# Antibody substitutions against a DUF2493 protein

The target is a DUF2493 domain-containing protein from Planctomycetota.

Target sequence: MKTIIAGSRSIARISSRRWDYDQLATILNTAIAESGFKTTEVISGGAGGPDRAGEQWAARNGVPITVIKPDWKLGRGAGLIRNRELAAVGEALIALHDGESTGTQDMIDHMKAAGRPVHVVVLTA

Starting antibody Fv, numbered sequentially along each chain: VH: QVQLVQSGAEVKKPGASVKVSCKGSGYDSDEFFMHWVRQAPGQRLEWIGEIFFEEEITKYNQKFKGRVTLTVDISASTAYMELSSLRSEDTAVYYCARMHVDSGRFFAFDIWGQGTLVTVSS VL: DVVMTQSPLSLPVTPGEPASISCRSSQSLSVLLPFNHLNWYLQKPGQSPQLLIYGVSNRDSGVPDRFSGSGSGTDFTLKISRVEAEDVGVYYCMQSQGDTITFGQGTKVEIK

A model of the two together, with the target as the first chain:
Amino acid sequence: MKTIIAGSRSIARISSRRWDYDQLATILNTAIAESGFKTTEVISGGAGGPDRAGEQWAARNGVPITVIKPDWKLGRGAGLIRNRELAAVGEALIALHDGESTGTQDMIDHMKAAGRPVHVVVLTA
Amino acid sequence: QVQLVQSGAEVKKPGASVKVSCKGSGYDSDEFFMHWVRQAPGQRLEWIGEIFFEEEITKYNQKFKGRVTLTVDISASTAYMELSSLRSEDTAVYYCARMHVDSGRFFAFDIWGQGTLVTVSS
Amino acid sequence: DVVMTQSPLSLPVTPGEPASISCRSSQSLSVLLPFNHLNWYLQKPGQSPQLLIYGVSNRDSGVPDRFSGSGSGTDFTLKISRVEAEDVGVYYCMQSQGDTITFGQGTKVEIK
């Protein structure tokens, strides 16, 4: 299935040092396994943190990647607009959520409203 | 800890321009919008515009379009607001305020600068 | 632009008593999903505004639980269960759903 791998940028932000990409790789491997999603393509929003970890997972596992970045010329809501584009092509979602991100929650809500499988991992530490 | 430190108070004559700086400390190169808001004496807060810090993509309140220019110096972690053709009604405290693009704050301003008083008088 | 209307504009209170501030928007703020783009700020005398409540009802870090927000659609309320002397200042609601961000007129809370 085409799996969206998304989450909160704060999870891997350099200044916060919450999780490095090796730790995110381990977390993401576990999340994919626990989801039961048979991921044959990764759909990415192109952001840092979880999005980037998803792209790295796809590269390591030899699966295709589709990246759709926000068009920030559309303003502060561009990330939400981009999430609709991800939902148009993605069949499932794995989300690494900091518990506060509006963008991550929006992605989850869109996929659930479309009746699509969603697996959420909350990372608050 | 993120802080926004603004430049000092300014006194200007009508028709002049002013450029207010807003320097961030403790924030990284993550994507965010810097917003500018002003408050004239005894009046409500008024939004001026926003700039996407990494790419200098701007939107302005139509009221100020043509007189306001928002810019950034990424290497200095500093945002700037320039207001031209100043009038006495532009006398206000000018604030910068941060909004993260991946905000958990439902598009709220979580960090504000201390404010910069701009006085326009003849 | 979305017009934000607060009431009352002046709110003298006795310490220990409750306070309630209304904010009404000229159009619905809950258009897409359960996100409400309504936030409350407190501006204490001589200070910058500070975030108090985001997304209608979520207290910012360090905000006492005597502050609560509620509402939906076009009608929103900020409540202070027991006003303390440190709560004086001007309270603003803000919407960030529209292209132009707009604030209410402010409600000045003061001790009588």
């Amino acid at each position: 299935m085409k799996t969206i791998i998304a989450g909160s940028r704060s999870i891997a932000r350099i200044s916060s040092r919450r999780w490095d990409y090796d730790q995110l790789a381990t977390i993401l491997n576990t999340a994919i396994a626990e989801s039961g999603f048979k991921t044959t393509e990764v759909i990415s929003g192109g952001a840092g943190g979880p999005d980037r970890a998803g792209e790295q997972w796809a590269a390591r596992n030899g699966v295709p990647i589709t990246v759709i970045k926000p068009d920030w010329k559309l303003g502060r809501g561009a990330g939400l607009i981009r999430n609709r584009e991800l939902a148009a092509v993605g069949e499932a979602l794995i989300a690494l959520h900091d518990g506060e991100s509006t963008g991550t929650q929006d992605m989850i809500d869109h996929m659930k409203a479309a009746g699509r499988p969603v697996h959420v991992v909350v990372l608050t530490a | 800890q993120v802080q926004l430190v603004q430049s000092g108070a300014e006194v200007k004559k009508p028709g002049a321009s002013v450029k207010v700086s807003c320097k961030g400390s403790g924030y990284d190169s993550d994507e965010f919008f810097m917003h500018w808001v002003r408050q004239a004496p005894g009046q409500r807060l008024e939004w001026i515009g926003e700039i996407f810090f990494e790419e200098e993509i701007t939107k302005y309140n139509q009221k100020f379009k043509g007189r306001v220019t928002l810019t950034v110096d990424i290497s200095a972690s500093t945002a700037y607001m320039e207001l031209s053709s100043l009038r006495s009604e532009d006398t206000a405290v000018y604030y910068c305020a941060r909004m993260h693009v991946d905000s958990g704050r439902f598009f709220a301003f979580d960090i504000w600068g201390q404010g910069t008083l701009v006085t326009v008088s003849s | 632009d979305v017009v934000m209307t607060q009431s009352p504009l002046s709110l003298p209170v006795t310490p220990g008593e409750p306070a309630s501030i209304s904010c009404r928007s000229s159009q619905s703020l809950s258009v897409l999903l359960p996100f409400n783009h309504l936030n409350w700020y407190l501006q204490k005398p001589g200070q910058s505004p500070q975030l108090l409540i985001y997304g209608v009802s979520n207290r910012d870090s360090g905000v006492p639980d005597r502050f609560s927000g509620s509402g939906s659609g076009t009608d929103f309320t900020l409540k202070i269960s027991r006003v303390e002397a440190e709560d004086v200042g001007v309270y603003y609601c803000m919407q960030s759903q529209g292209d132009t961000i707009t604030f209410g007129q402010g409600t000045k809370v003061e001790i009588k």

Every structure here is a computed model of binder and target, so the binding outcomes are predictions, not measurements.

## Variant 1

Q: VH D30 forms a salt bridge with target R13, and VH F52 rests against target W72. What does VH D30→W + VH F52→D do?

A: The variant is predicted to bind more weakly, and the starting design remains the running best. Its pose is too uncertain to assign contacts. Losing a charge partner for R13, an aromatic partner for W72, or both could explain the result.

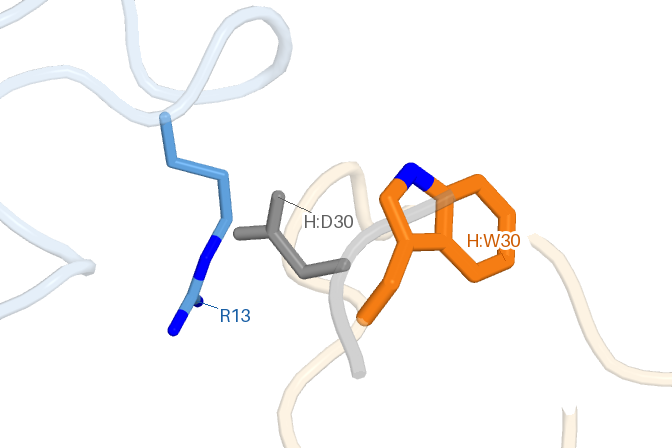
VH D30→W is overlaid on the earlier pose near target R13, with the old side chain gray, the new one orange and the target blue. The close-ups each come from a single predicted structure, whose polar contacts are dashed; a bond that most other predictions lack is treated as absent in the text.

## Variant 2

Q: VH M99 lies against target R76, and the backbone of VL S96 hydrogen-bonds to the same arginine. How does VH M99→Y + VL S96→E fare?

A: It is a predicted loss and is dropped. The model settles on no reliable arrangement. Both new side chains are larger, so they may crowd the space around R76.

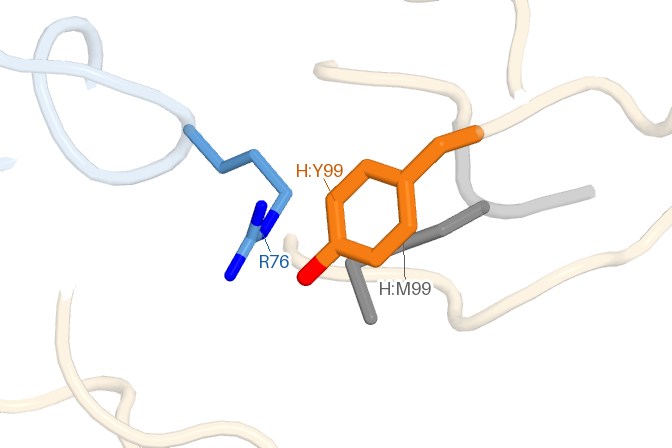
VH M99→Y is shown beside target R76.

## Variant 3

Q: VL L32 has no consistent target contact, while VL I101 touches target R76. What follows from VL L32→V + VL I101→F?

A: This is expected to be a weaker binder, so neither substitution is kept. The new contacts cannot be read with confidence. A rigid ring may fit beside R76 less well than isoleucine, though the valine could also contribute.

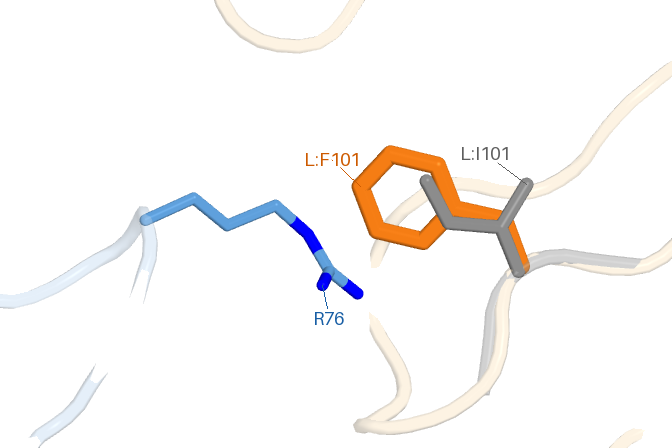
VL I101→F is overlaid on the earlier pose beside target R76.

## Variant 4

Q: VH D28 touches target R13 and hydrogen-bonds to target S15, while VL F35 sits against target T102 and D106. What about VH D28→P + VL F35→L?

A: Predicted binding is about the same, and the starting design stays. Proline loses the hydrogen bonds and only grazes S15, while leucine meets target L80 instead. The original contacts may be dispensable, or the new one may offset their loss.

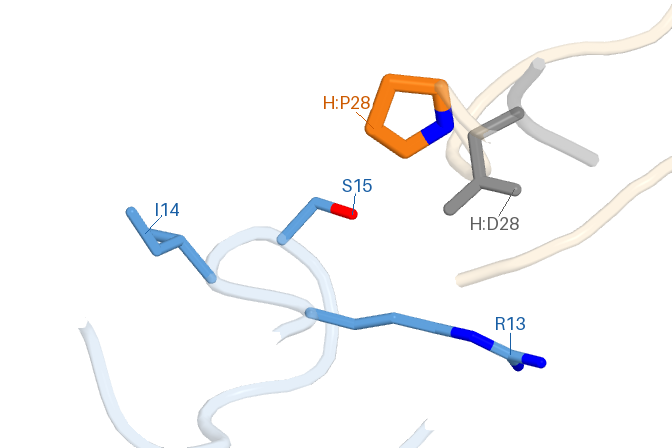
VH D28→P is shown with target R13, I14 and S15.

## Variant 5

Q: VH E50 makes a salt bridge with target R76, and VL P34 just brushes target D109. How does VH E50→T + VL P34→T compare?

A: It is predicted to bind more weakly and is set aside. No dependable pose emerges. Short, neutral threonine cannot replace glutamate's charge pairing with R76, and removing the proline may also loosen its loop.

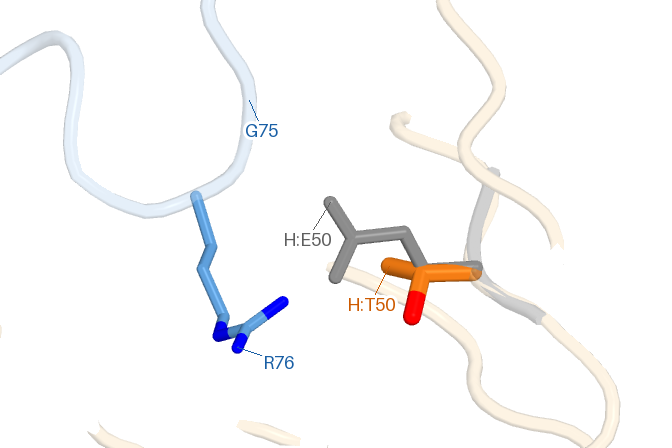
VH E50→T is overlaid on the earlier pose near target G75 and R76.

## Variant 6

Q: VH G104 lightly touches target E100, S101 and T102, and VL L33 grazes target D106. What comes of VH G104→P + VL L33→F?

A: The pair brings a predicted gain and becomes the running best. VL F33 packs against target T102 and Q105, while VH P104 makes only glancing contact. Elsewhere, VL P34 gains packing with target L80, and VH D102 loses packing with target R9. The ring may cover more surface and the proline may stiffen CDR-H3, but their effects cannot be separated here.

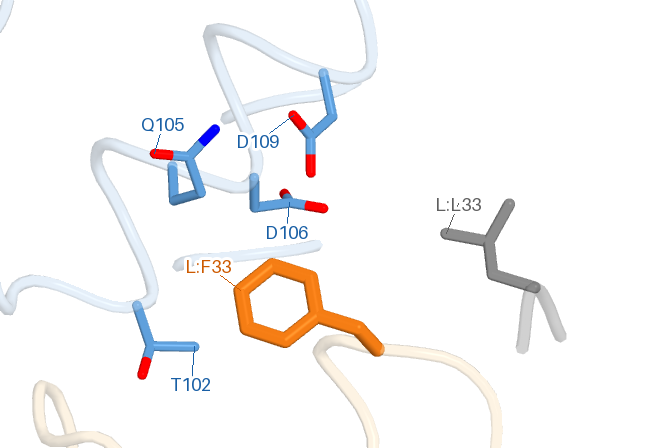
VL L33→F is shown near target T102, Q105 and D106, with the earlier binder overlaid on the new pose.

## Variant 7

Q: VH S29 hydrogen-bonds to target R13, and VL F33 covers target T102 and Q105. What is the effect of VH S29→T + VL F33→Y?

A: The variant is expected to bind about as well, leaving the running best in place. Tyrosine keeps the ring's contacts. Threonine loses the bond to R13, while the VH D28 backbone gains one to target S15. Either aromatic ring seems acceptable at VL 33.

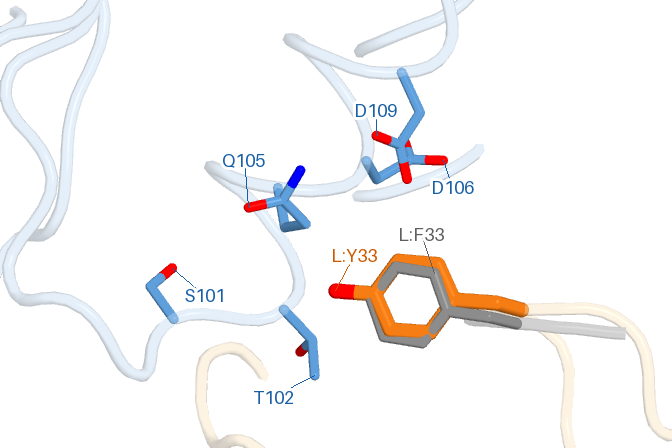
VL F33→Y is shown with target T102, Q105 and D106.

## Variant 8

Q: VL N36 makes no lasting target contact, and VL D99 hydrogen-bonds through its backbone to target R76. Where does VL N36→T + VL D99→L lead?

A: It leads to a large predicted loss and is discarded. Without a trustworthy pose, contacts cannot explain why. The asparagine might support the shape of CDR-L1, but this pair does not isolate either substitution.

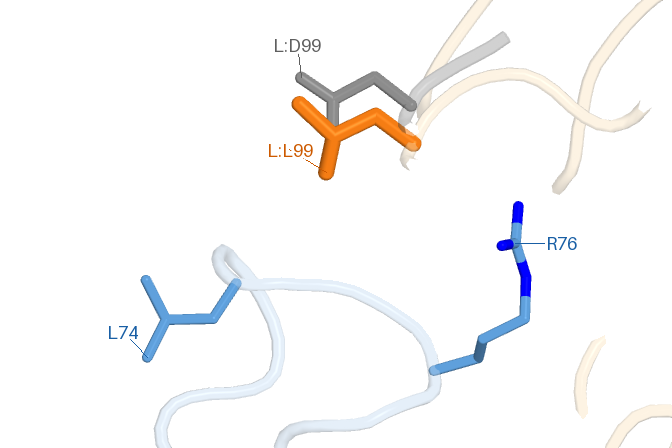
VL D99→L is shown near target L74 and R76.

## Variant 9

Q: VH F33 lies against target W72, G75 and R76, while VH P104 skims target E100 and T102. What happens with VH F33→S + VH P104→Y?

A: This is expected to be a much weaker binder, and the running best stands. Its placement on the target is uncertain. Serine probably leaves a gap where the ring spanned W72 and R76, and tyrosine may crowd or reshape CDR-H3.

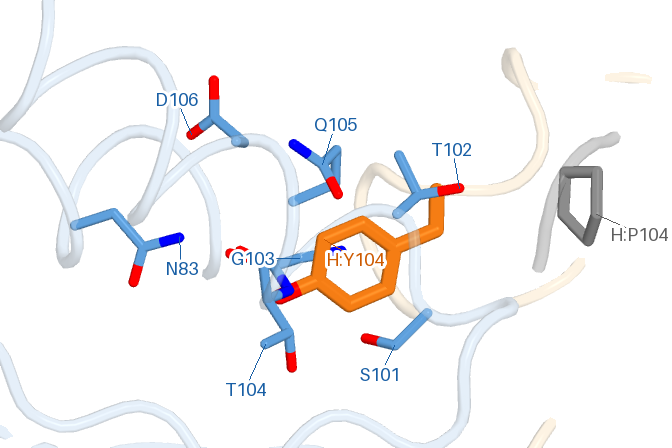
VH P104→Y is overlaid on the earlier pose near target N83 and the stretch from S101 to D106.

## Variant 10

Q: VL P34 contacts target L80 and D106, and the VL S96 backbone bonds to target R76. How does VL P34→N + VL S96→W turn out?

A: Weaker binding is predicted, so neither is carried forward. Tryptophan keeps the backbone bond, but asparagine has no stable contact. VL F33 trades target T102 for L80, and VH D102 gains packing and a salt bridge with target R9. Losing proline's nonpolar contact may outweigh these additions, though tryptophan's bulk could also matter.

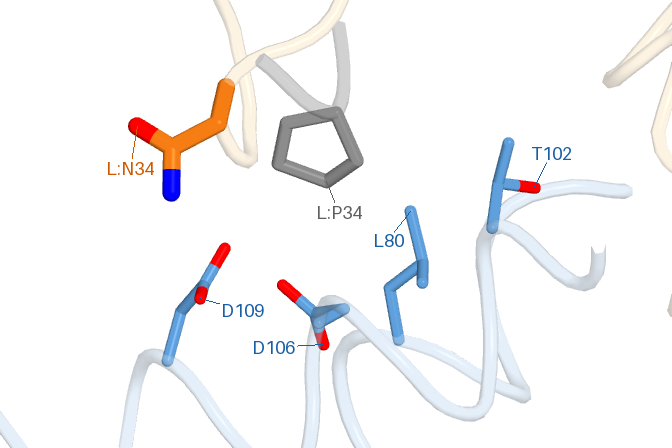
VL P34→N is shown with target L80, T102, D106 and D109.

## Variant 11

Q: VH S29 hydrogen-bonds to target R13, and VH F107 rests on target R76, G77 and L80. What does VH S29→Y + VH F107→N bring?

A: The variant is predicted to bind far more weakly and is dropped. The model cannot place it reliably. Small, polar asparagine is probably a poor replacement for a ring that covers both R76 and L80, although the tyrosine may add to the cost.

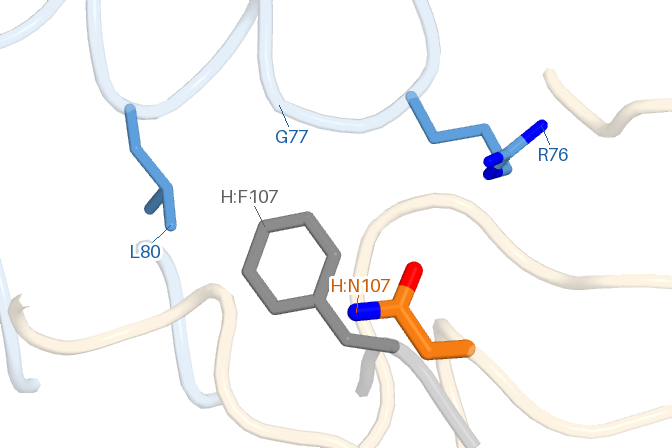
VH F107→N is shown with target R76, G77 and L80.

## Variant 12

Q: In the running best, VH H100 has no persistent target contact, and the VH S103 backbone hydrogen-bonds to target T102. What results from VH H100→D + VH S103→G?

A: A large predicted gain makes this the running best. VH D100 forms a salt bridge with target R13, and glycine preserves the bond to T102. VH E31 also pairs with R13 and bonds to the backbone of target G48, while VH F32 packs against R13 and VH F33 loses contact with target G75. Surrounding R13 with acids and a ring plausibly helps, though glycine's flexibility may share the credit.

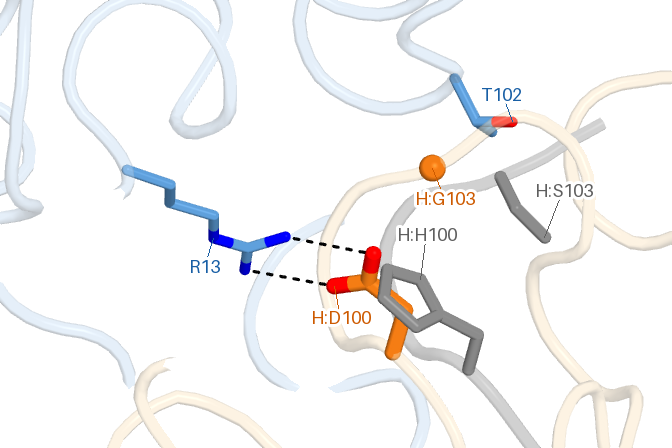
VH H100→D + VH S103→G is shown with target R13 and T102.

## Variant 13

Q: VL H37 lacks a regular target contact, and the VL D99 backbone bonds to target R76. How does VL H37→R + VL D99→L perform?

A: It is expected to be a weaker binder and is not kept. Leucine retains the backbone bond, and arginine finds no steady partner on the target. VH K59 gains a bond to the backbone of target K73, and VL F35 reaches target T102. However, VL F33 loses its packing with target T102 and Q105, as does VH F107 with target L80. The long, charged arginine may be displacing these rings.

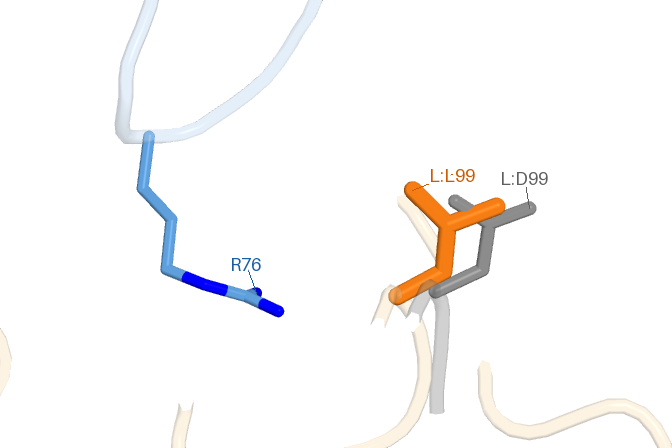
VL D99→L is shown beside target R76.

## Variant 14

Q: VH F106 sits against target L80 and T102, and VL D99 has its backbone bond to target R76. What about VH F106→M + VL D99→L?

A: This variant is predicted to bind more tightly and becomes the running best. Both positions keep their contacts. VH K59 again bonds to the backbone of target K73, while VH D102 loses its contacts with target R9. Flexible methionine may fit the L80 patch more comfortably than a ring. Since VL L99 is tolerated here, the predicted losses in variants 8 and 13 more likely reflect its partner substitutions.

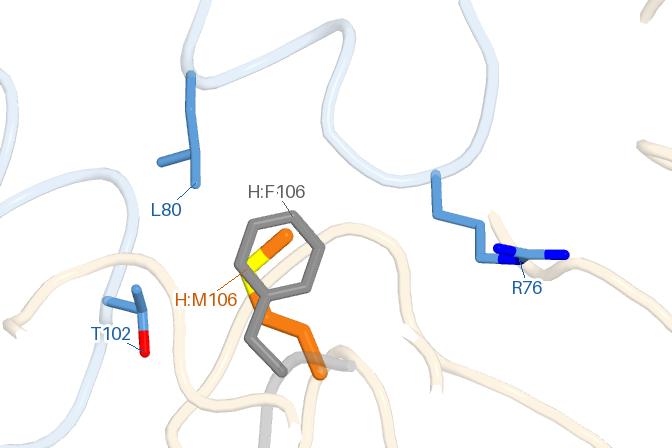
VH F106→M is shown with target R76, L80 and T102.

## Variant 15

Q: VH E55 leans on target W72, and VH M99 on target R76. What does VH E55→I + VH M99→E do?

A: Much weaker binding is predicted, and the running best is retained. Isoleucine hardly reaches W72, and VH E99 touches R76 without forming a salt bridge. VH E31 loses contacts with target R9, R13 and G48, although VH D28 and VH F33 gain some contacts. One possible cause is the cost of burying a charge that has no well-aligned partner.

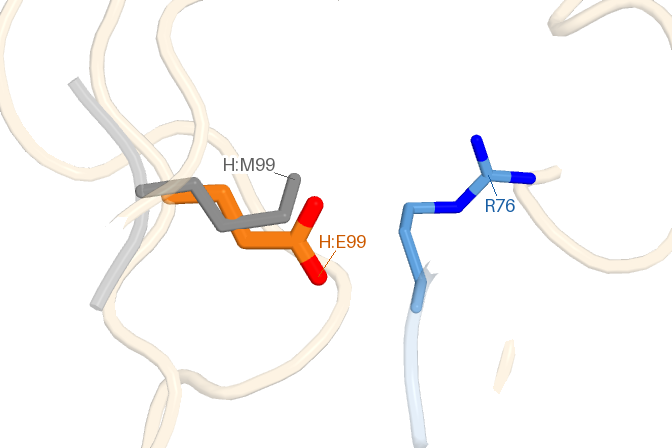
VH M99→E is shown beside target R76.

## Variant 16

Q: VH H35 only grazes target R76, and VH P104 now rests against target E100. How does VH H35→Y + VH P104→K fare?

A: The result is a predicted loss, so both are left behind. Tyrosine hydrogen-bonds to R76, and lysine forms a salt bridge with E100. Packing shifts around them: VH E50 loses it with R76, VH E55 with target W72, and VL F33 moves from target T102 to L80. The new polar bonds may not repay the disturbance caused by two larger side chains.

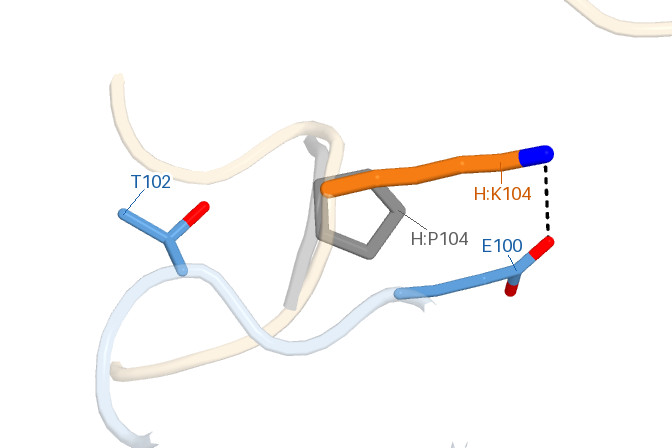
VH P104→K is shown with target E100 and T102.

## Variant 17

Q: VL F33 covers target T102, Q105 and D106, and the VL L99 backbone bonds to target R76. What follows from VL F33→L + VL L99→V?

A: Predicted binding is essentially unchanged, and the running best stays. Valine keeps the backbone bond, but VL L33 has no firm contact and VL P34 loses its packing with D106. The contacts do not explain why this costs so little. The ring may be less important than it looks, or valine may compensate.

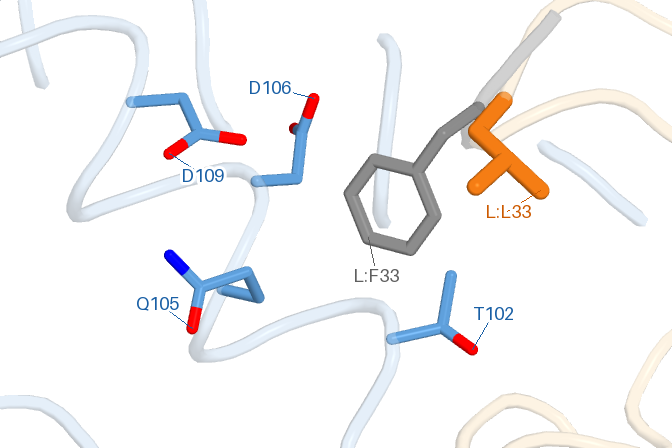
VL F33→L is shown with target T102, Q105, D106 and D109.

## The overall best and what the predictions favor

Variant 14 is the overall best and is expected to be a much stronger binder than the start. It carries VH H100→D + VH S103→G + VH G104→P + VH F106→M + VL L33→F + VL D99→L.

Final design: VH: QVQLVQSGAEVKKPGASVKVSCKGSGYDSDEFFMHWVRQAPGQRLEWIGEIFFEEEITKYNQKFKGRVTLTVDISASTAYMELSSLRSEDTAVYYCARMDVDGPRMFAFDIWGQGTLVTVSS VL: DVVMTQSPLSLPVTPGEPASISCRSSQSLSVLFPFNHLNWYLQKPGQSPQLLIYGVSNRDSGVPDRFSGSGSGTDFTLKISRVEAEDVGVYYCMQSQGLTITFGQGTKVEIK

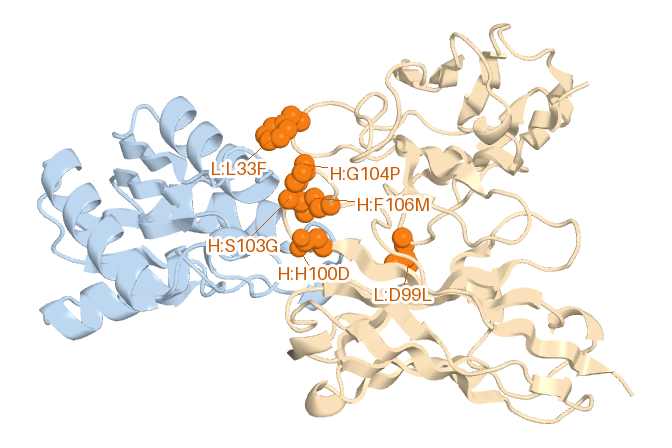
The final complex shows the target in pale blue, the binder in pale orange and the side chains that differ from the start as orange spheres.

Because substitutions come in pairs, preferences at single positions are inferences. The predictions favor a close-fitting pocket for target R76, with an acid at VH 50, rings at VH 33 and VH 107, and aliphatic side chains at VH 99 and VL 101. Backbone hydrogen bonds from VL 96, 98 and 99 complete it, and the last persists with aspartate, leucine or valine. Nearby, target W72 is covered mainly by VH F33, F52, I57 and V101.

At target R9 and R13, the predictions favor negative charge, supplied by VH E31 and VH D100, with VH F32 alongside. Around target L80 and T102, they favor nonpolar contact from VH M106, VH F107 and VL P34, together with compact glycine and proline at VH 103 and VH 104. VL 33 appears more forgiving.

They disfavor replacing the central rings with small polar residues, adding bulk around target R76, removing the acid at VH 50 or placing one at VH 99. VL N36 and VL H37 also seem best left alone, despite having no steady target contact. An added salt bridge or hydrogen bond appears worthwhile only when the surrounding packing largely survives.